# Changes to a minibinder against a TIGR01244 family phosphatase

The target is a TIGR01244 family phosphatase from Massilia.

Target sequence: MNIRYLDKEFAIAPQVAPGALPNLRDAGIATIICNRPDGEGNDQPSFAEVAEEARRHGVVAHYLPVVPGKITPRDVEAFAAIIADAPKPVLAYCRTGLRAETLWQLSDGLRQRGQSMAKGKA

Starting binder sequence: SEEEQEESEEAREEFREELREIQKNNEEKIKELIKQAKGASGSAREAIMEELRMLMEFMEEIEEILARLQ

This is the structural model for those sequences.
């Protein structure tokens, strides 16, 4: 439900409903990242539904699903790469926000090392 | 406020639990990769060893975060 900023340009939230996208845009959110796999909950909107509403409101949407407790280093690298290139501020979400927060904390080193150059060097 | 402090401590506990579960699952992966490396040679073994190095560095990073969370 609540948006929680972990940095000036990065926030986390629980599940984003498609109908929330106008409010997210009005709050200045430029990018969303979905960390919740489709089909995890019975009443869960699909990423496609959220992404279509994001598109309609000029919000960039990325799908990077992770299962609770199963985050890998490759997930962390992908998360950091998305943030490096995305319009800011970025909101990442899952069911509760916990996985999104975990990805943020685990990616700190990658984000600090100037990841725009890292993307150019593969 | 007291309510904000309680919610923050609950969030930190959930975060510590998530990190420990990530460690457990990656430790299981490390054990499996060590076993696979013993049965591999050449480029297949090299790929496994690189994945092991990546996972071990990842485990170090998680342990550092856990140490700061106390």
């Amino acid at each position: 439900m609540n948006i929680r900023y972990l940095d000036k340009e990065f926030a986390i939230a629980p599940q984003v409903a498609p109908g929330a996208l106008p409010n997210l845009r009005d709050a200045g959110i430029a990018t969303i990242i979905c960390n919740r796999p489709d089909g995890e909950g019975n009443d869960q909107p699909s990423f496609a539904e959220v992404a279509e509403e994001a598109r309609r409101h000029g919000v960039v949407a990325h799908y990077l699903p992770v299962v609770p407790g199963k985050i890998t280093p490759r997930d962390v690298e992908a998360f950091a790469a998305i943030i490096a290139d995305a319009p800011k501020p970025v909101l990442a979400y899952c069911r509760t926000g916990l996985r999104a927060e975990t990805l943020w904390q685990l990616s700190d080193g990658l984000r600090q090392r100037g990841q725009s150059m890292a993307k150019g060097k593969a | 406020s007291e309510e904000e402090q309680e919610e923050s401590e609950e969030a930190r506990e959930e975060f510590r639990e998530e990190l420990r579960e990530i460690q457990k699952n990656n430790e299981e992966k490390i054990k499996e990769l060590i076993k696979q490396a013993k049965g591999a040679s050449g480029s297949a073994r090299e790929a496994i060893m690189e994945e092991l190095r990546m996972l071990m560095e990842f485990m170090e990073e998680i342990e550092e975060i856990l140490a700061r969370l106390q």

All structures and binding outcomes here are computed predictions, and no experiment supports them.

## E21A, S43G and F58L

Once E21A, S43G and F58L are in the sequence, predicted affinity is lower, and the starting design remains the incumbent. On the binder's second helix, F58 lies against target T72, P73, V76 and L106, of which leucine keeps only P73 and L106. On the first helix, alanine at 21 largely withdraws from target G69, while binder N25 and N26 lose their hydrogen bonds to the target backbone. Position 43 has no lasting contact in either form. The combination leaves each change's share of the loss unresolved.

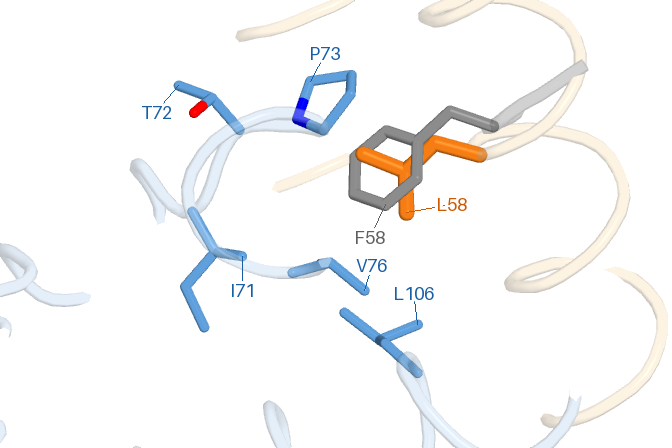
F58L beside target I71, T72, P73, V76 and L106, with the old side chain in gray, the new one in orange and target residues in blue. Here and below, any dashes link polar atoms that lie close in one sampled model; the description keeps to bonds found in a majority of the models.

## F58L

F58L alone, within the binding region, is predicted to disfavor binding and is set aside. Leucine still meets target T72, P73 and L106 but no longer reaches V76. With the starting residues around it, the larger aromatic ring appears to fill this mostly nonpolar patch better.

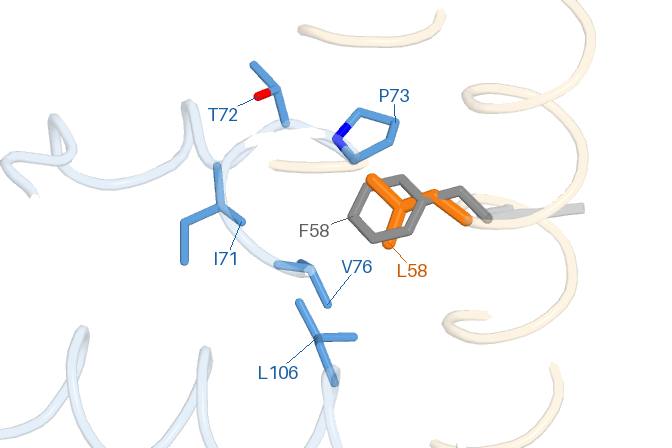
F58L with target I71, T72, P73, V76 and L106.

## E21H, I22M and F58T

Together, E21H, I22M and F58T are expected to impair binding severely, so the incumbent stands. Before the changes, binder E21 and I22 rest on target G69, I22 also meets target I71, and F58 covers the patch around target P73. The variant cannot be placed reliably, leaving its contacts unknown. A small, polar threonine plausibly covers that patch poorly, although the other changes may contribute.

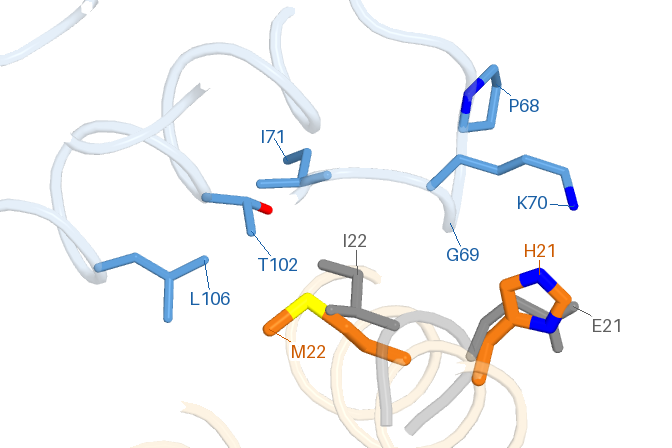
I22M and E21H, overlaid on the earlier design's pose, near target P68, G69, K70 and I71.

## K29T

K29T, applied to this binder, yields a tighter predicted binder, which becomes the incumbent. Position 29 lies on the first helix, and neither lysine nor threonine keeps a steady contact with the target. The contacts do not explain the gain.

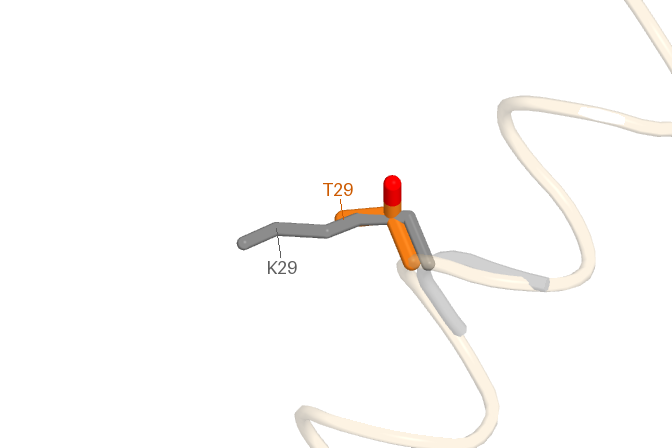
K29T, with no target residue near enough to be drawn.

## N25L

With N25L, predicted binding goes down sharply, and the change is dropped. Binder N25 hydrogen-bonds to the backbone of target G69 and leans on K70; leucine, lacking a polar group, keeps only the K70 contact. Binder I22 and N26 also lose hydrogen bonds to the backbone of target G69 and I71, respectively, and binder E18 leaves target L98. This wider loosening may matter more than the loss of asparagine's own bond.

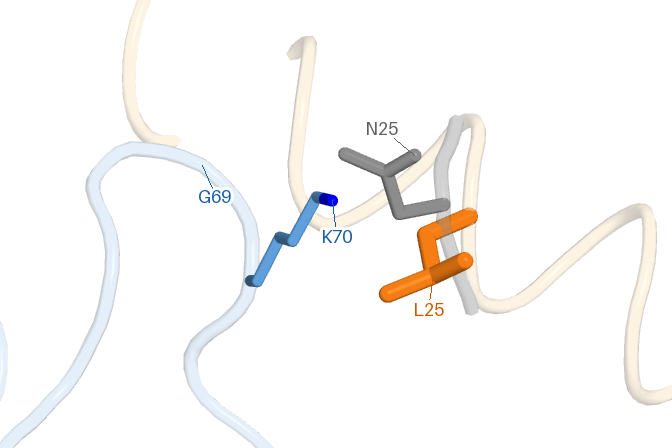
N25L beside target G69 and K70.

## E61K

In the E61K variant, modelled recognition of the target is about equal to that of the incumbent, which is retained. Glutamate on the second helix only grazes target G109, and lysine only grazes Q105, L106, D108 and G109. Binder F58 adds a contact with target I71 without evident benefit. The charge reversal probably matters little because neither side chain engages firmly.

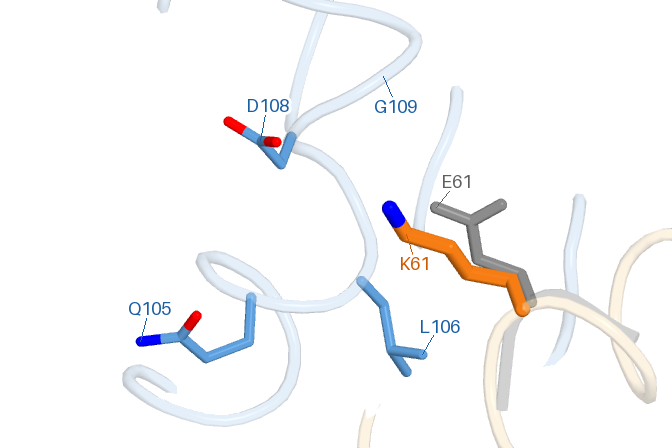
E61K near target Q105, L106, D108 and G109.

## E14S, E21R and E51L

Once E14S, E21R and E51L are introduced, computed affinity is much lower, and none is kept. Serine at 14 sits more closely against target L98, but arginine at 21 scarcely reaches target G69. Leucine at 51 cannot form glutamate's salt bridge with target R74, and binder M54 also loses R74. The hydrogen bonds from binder I22 and N26 to the target loop disappear. Removing the arginine's acidic partner is a plausible cause, though it is not isolated.

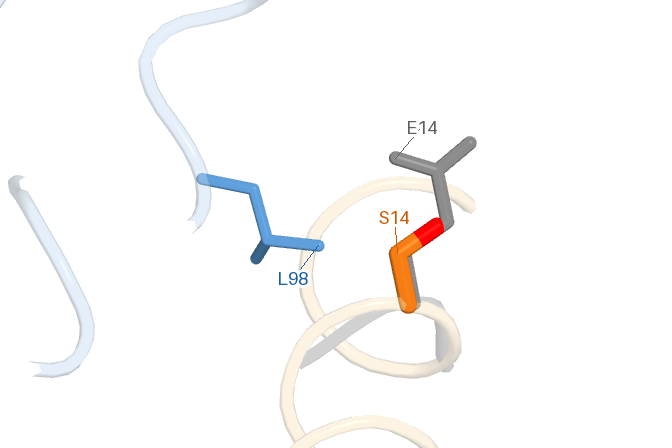
E14S next to target L98.

## L55H, E61M and I65L

L55H, E61M and I65L, all within the second helix, favor binding in the prediction and pass into a new incumbent. Where glutamate hardly touches the target, methionine at 61 lies against L106, G109, L110 and R113. Leucine at 65 keeps target L106 and adds Q105, while histidine at 55 preserves the contact with target P73.

Binder E60 and E64 gain salt bridges with target R113, and binder F58 reaches target I71, although N26 loses its hydrogen bond to that residue. Fuller nonpolar coverage of the target helix, flanked by paired charges, probably underlies the joint gain.

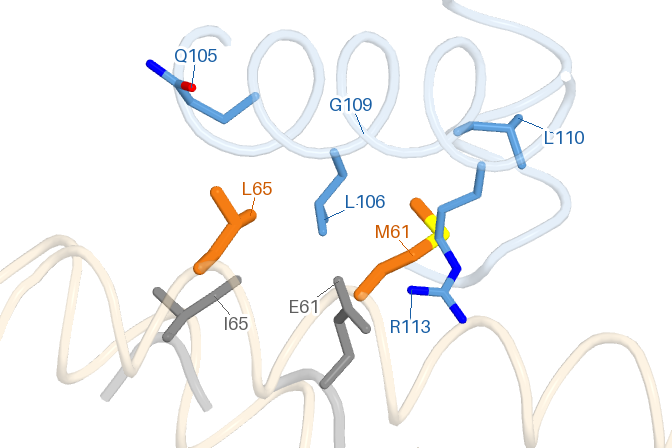
E61M and I65L with target Q105, L106, G109, L110 and R113.

## E7H, A11Q and N25H

E7H, A11Q and N25H are expected to make little difference to binding and are not carried forward. Binder positions 7 and 11 have no persistent target contact before or after. Histidine at 25 exchanges the hydrogen bond to target G69 for packing against K70, suggesting that this bond is dispensable when the replacement suits the loop.

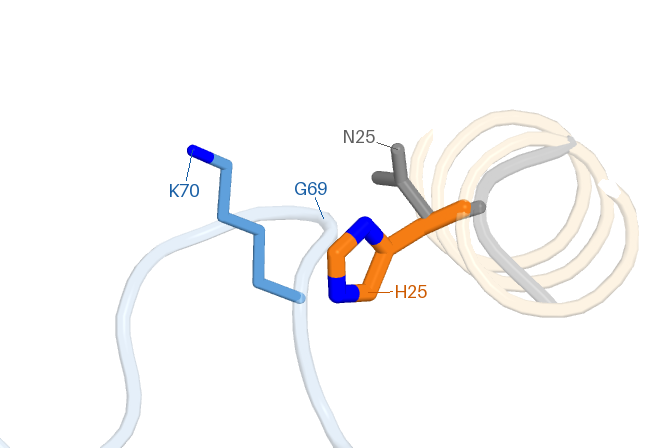
N25H alongside target G69 and K70.

## F15L, F58L and L65V

F15L, F58L and L65V, applied together, yield a tighter binder in the model, and this design becomes the incumbent. Leucine at 15 keeps target L98 and T102 and trades Q105 for E101. Leucine at 58 gives up target I71 and V76, while valine at 65 retains target Q105 and L106.

Elsewhere, binder L19 gains target T102 and binder R68 hydrogen-bonds to target Q105. Binder I22 loses its backbone bond to target G69, and binder E60 and M61 release target R113. Since F58L alone is unfavorable in the starting design, its effect may depend on its neighbors, or the other changes may outweigh its cost.

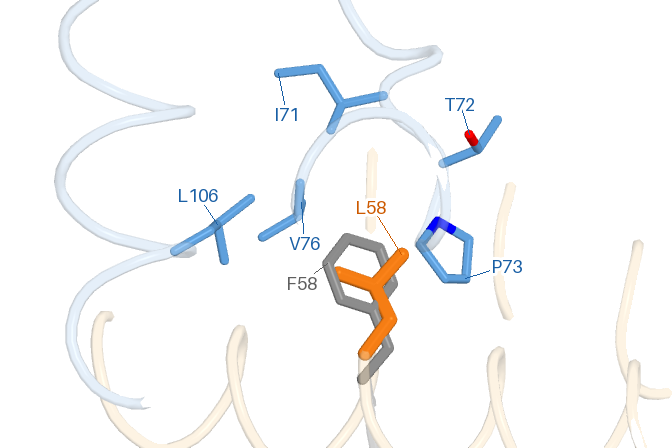
F58L among target I71, T72, P73, V76 and L106.

## A11Q

With A11Q, predicted binding stays about level, and alanine is kept. Both side chains merely brush target R4, so this first-helix position seems too peripheral for the added amide to matter.

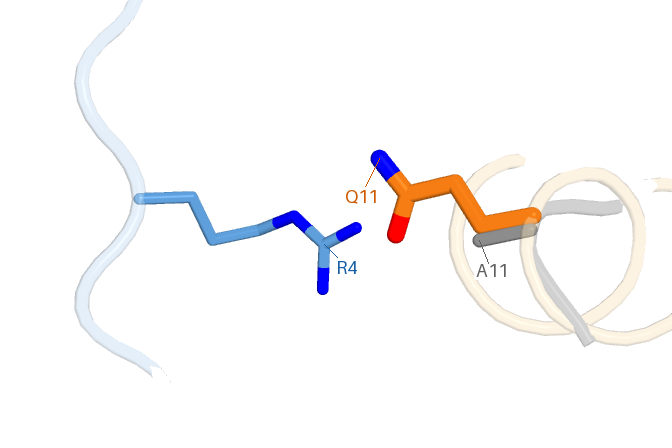
A11Q near target R4.

## N25H, E50K and I62A

In the variant carrying N25H, E50K and I62A, predicted recognition roughly matches that of the incumbent, which stays. Histidine again replaces the bond to target G69 with a K70 contact, and binder E21 slips off G69. Position 50 has no steady partner with either charge, and position 62 only skims target L106 at either size, which may explain their tolerance.

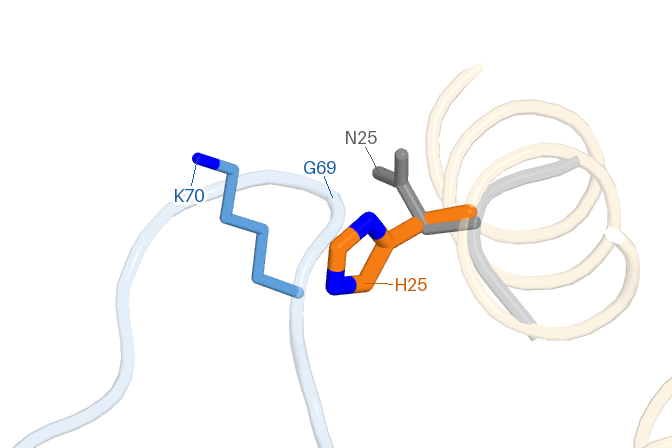
N25H with target G69 and K70.

## E18L, H55D and L58S

Once E18L, H55D and L58S are present, expected affinity is far lower, and all are discarded. In the incumbent, E18 lies against target P68, L98 and T102 and hydrogen-bonds to the G69 backbone, while binder H55 and L58 share target P73. No dependable bound arrangement emerges for the variant. Leucine cannot supply glutamate's hydrogen bond, and aspartate and serine are poor partners for a proline ring, so both helices may suffer.

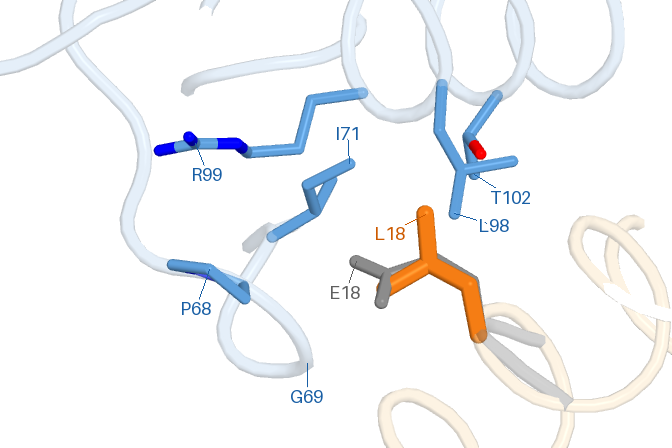
E18L, overlaid on the earlier design's pose, with target P68, G69, L98 and T102.

## E14D

E14D has an essentially neutral influence on predicted binding, and the incumbent keeps glutamate. Both acids rest against target L98 from the first helix, so the shorter side chain apparently suffices.

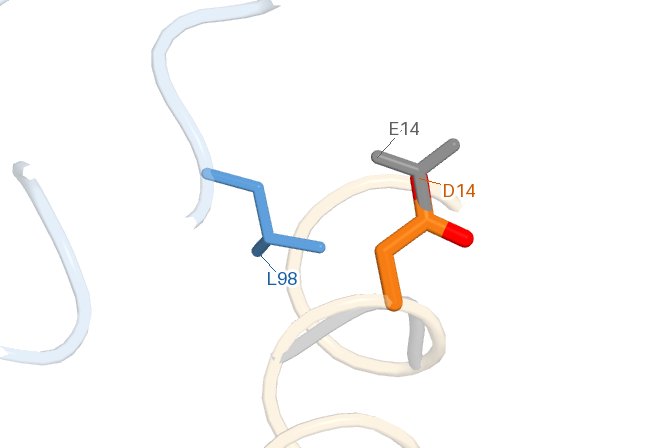
E14D beside target L98.

## E7H, N25H and I62A

E7H, N25H and I62A make no appreciable difference to computed binding and are not adopted. Position 7 still lacks a stable contact, and position 62 remains at the fringe of target L106. Histidine at 25 once more meets target K70 instead of bonding to G69, and binder E21 loses G69, an exchange the interface seems to absorb.

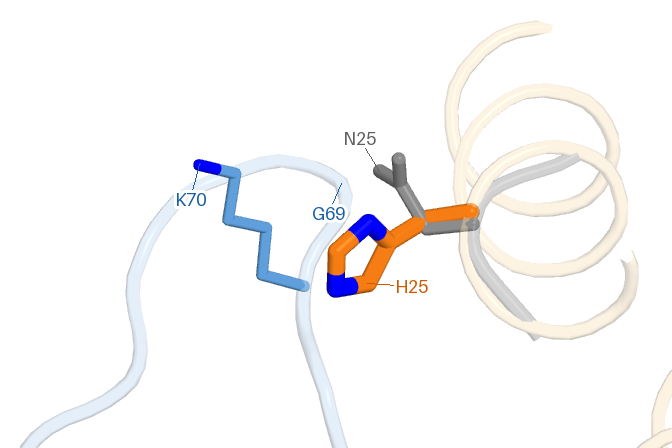
N25H next to target G69 and K70.

## H55K, L58N and M61Q

H55K, L58N and M61Q yield a far looser predicted binder, leaving the incumbent in place. The original side chains cover a largely nonpolar stretch of the target: H55 meets P73, L58 meets T72, P73 and L106, and M61 meets L110. The variant's placement is too uncertain to assign contacts. Burying charged or amide groups here would probably cost their hydration with little in return.

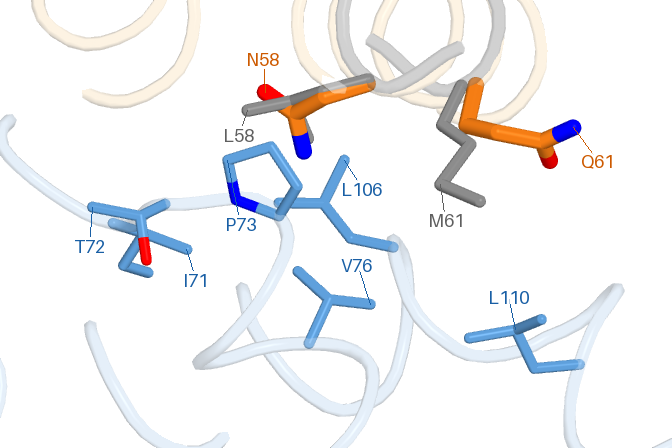
L58N and M61Q, overlaid on the earlier design's pose, with target T72, P73, L106 and L110.

## E18I, N25T and L58V

With E18I, N25T and L58V, modelled binding falls steeply, and the incumbent is unchanged. Binder E18 and N25 both hydrogen-bond to target G69 beforehand, and L58 spans target P73 and L106. The variant has no trustworthy position on the target. Isoleucine cannot make the side-chain bond, valine has less reach than leucine, and all three replacements are beta-branched, which tends to weaken helices. Any of these could contribute.

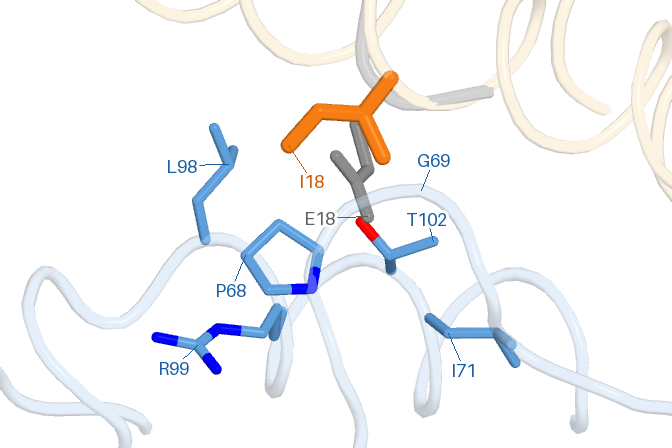
E18I, overlaid on the earlier design's pose, with target P68, G69, L98 and T102.

## The design with F15L, K29T, L55H, F58L, E61M and I65V

The best design carries these changes from the start, with position 65 reaching valine by way of leucine. Its predicted binding is far better than the starting design's, and its interface is modelled with confidence.

Final binder sequence: SEEEQEESEEAREELREELREIQKNNEETIKELIKQAKGASGSAREAIMEELRMHMELMEMIEEVLARLQ

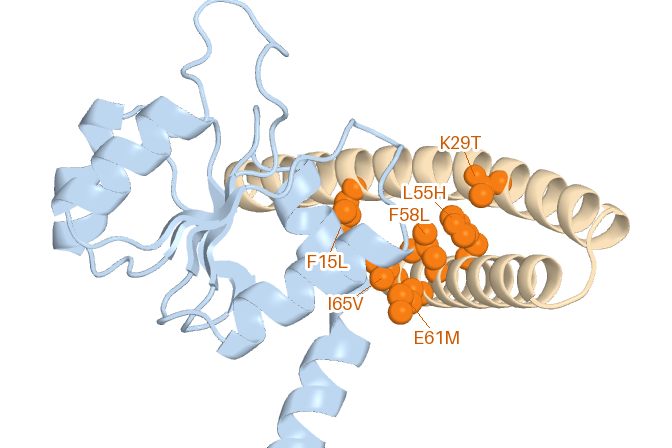
The whole final complex, with the target in pale blue, the binder in pale orange and side chains that differ from the start as orange spheres.

## What the target asks of a binder

On the binder's first helix, the predictions favor nonpolar L15, L19 and I22 against target L98, T102, L106 and I71, together with polar groups facing the backbone of target G69. Glutamate at 18 supplies both packing and a hydrogen bond. Position 25 suits asparagine and tolerates histidine, whereas leucine is strongly disfavored. Threonine is preferred to lysine at 29, for reasons the contacts do not reveal.

On the second helix, the predictions favor a sizeable hydrophobic residue at 58, against target P73 and L106: phenylalanine in the starting context, or leucine alongside L15 and V65. Binder M54 and H55 cover target P73, while M61 and V65 extend the contact to target L110 and L106. At the margins, binder E51 pairs with target R74 and binder R68 bonds to target Q105. Binder positions 7, 11, 50 and 62 tolerate the replacements tried, as 14 does aspartate.

The predictions argue against small or polar residues at 58, aliphatic residues at 18 and removal of the acid at 51, although each of these cautions rests on designs with several simultaneous changes.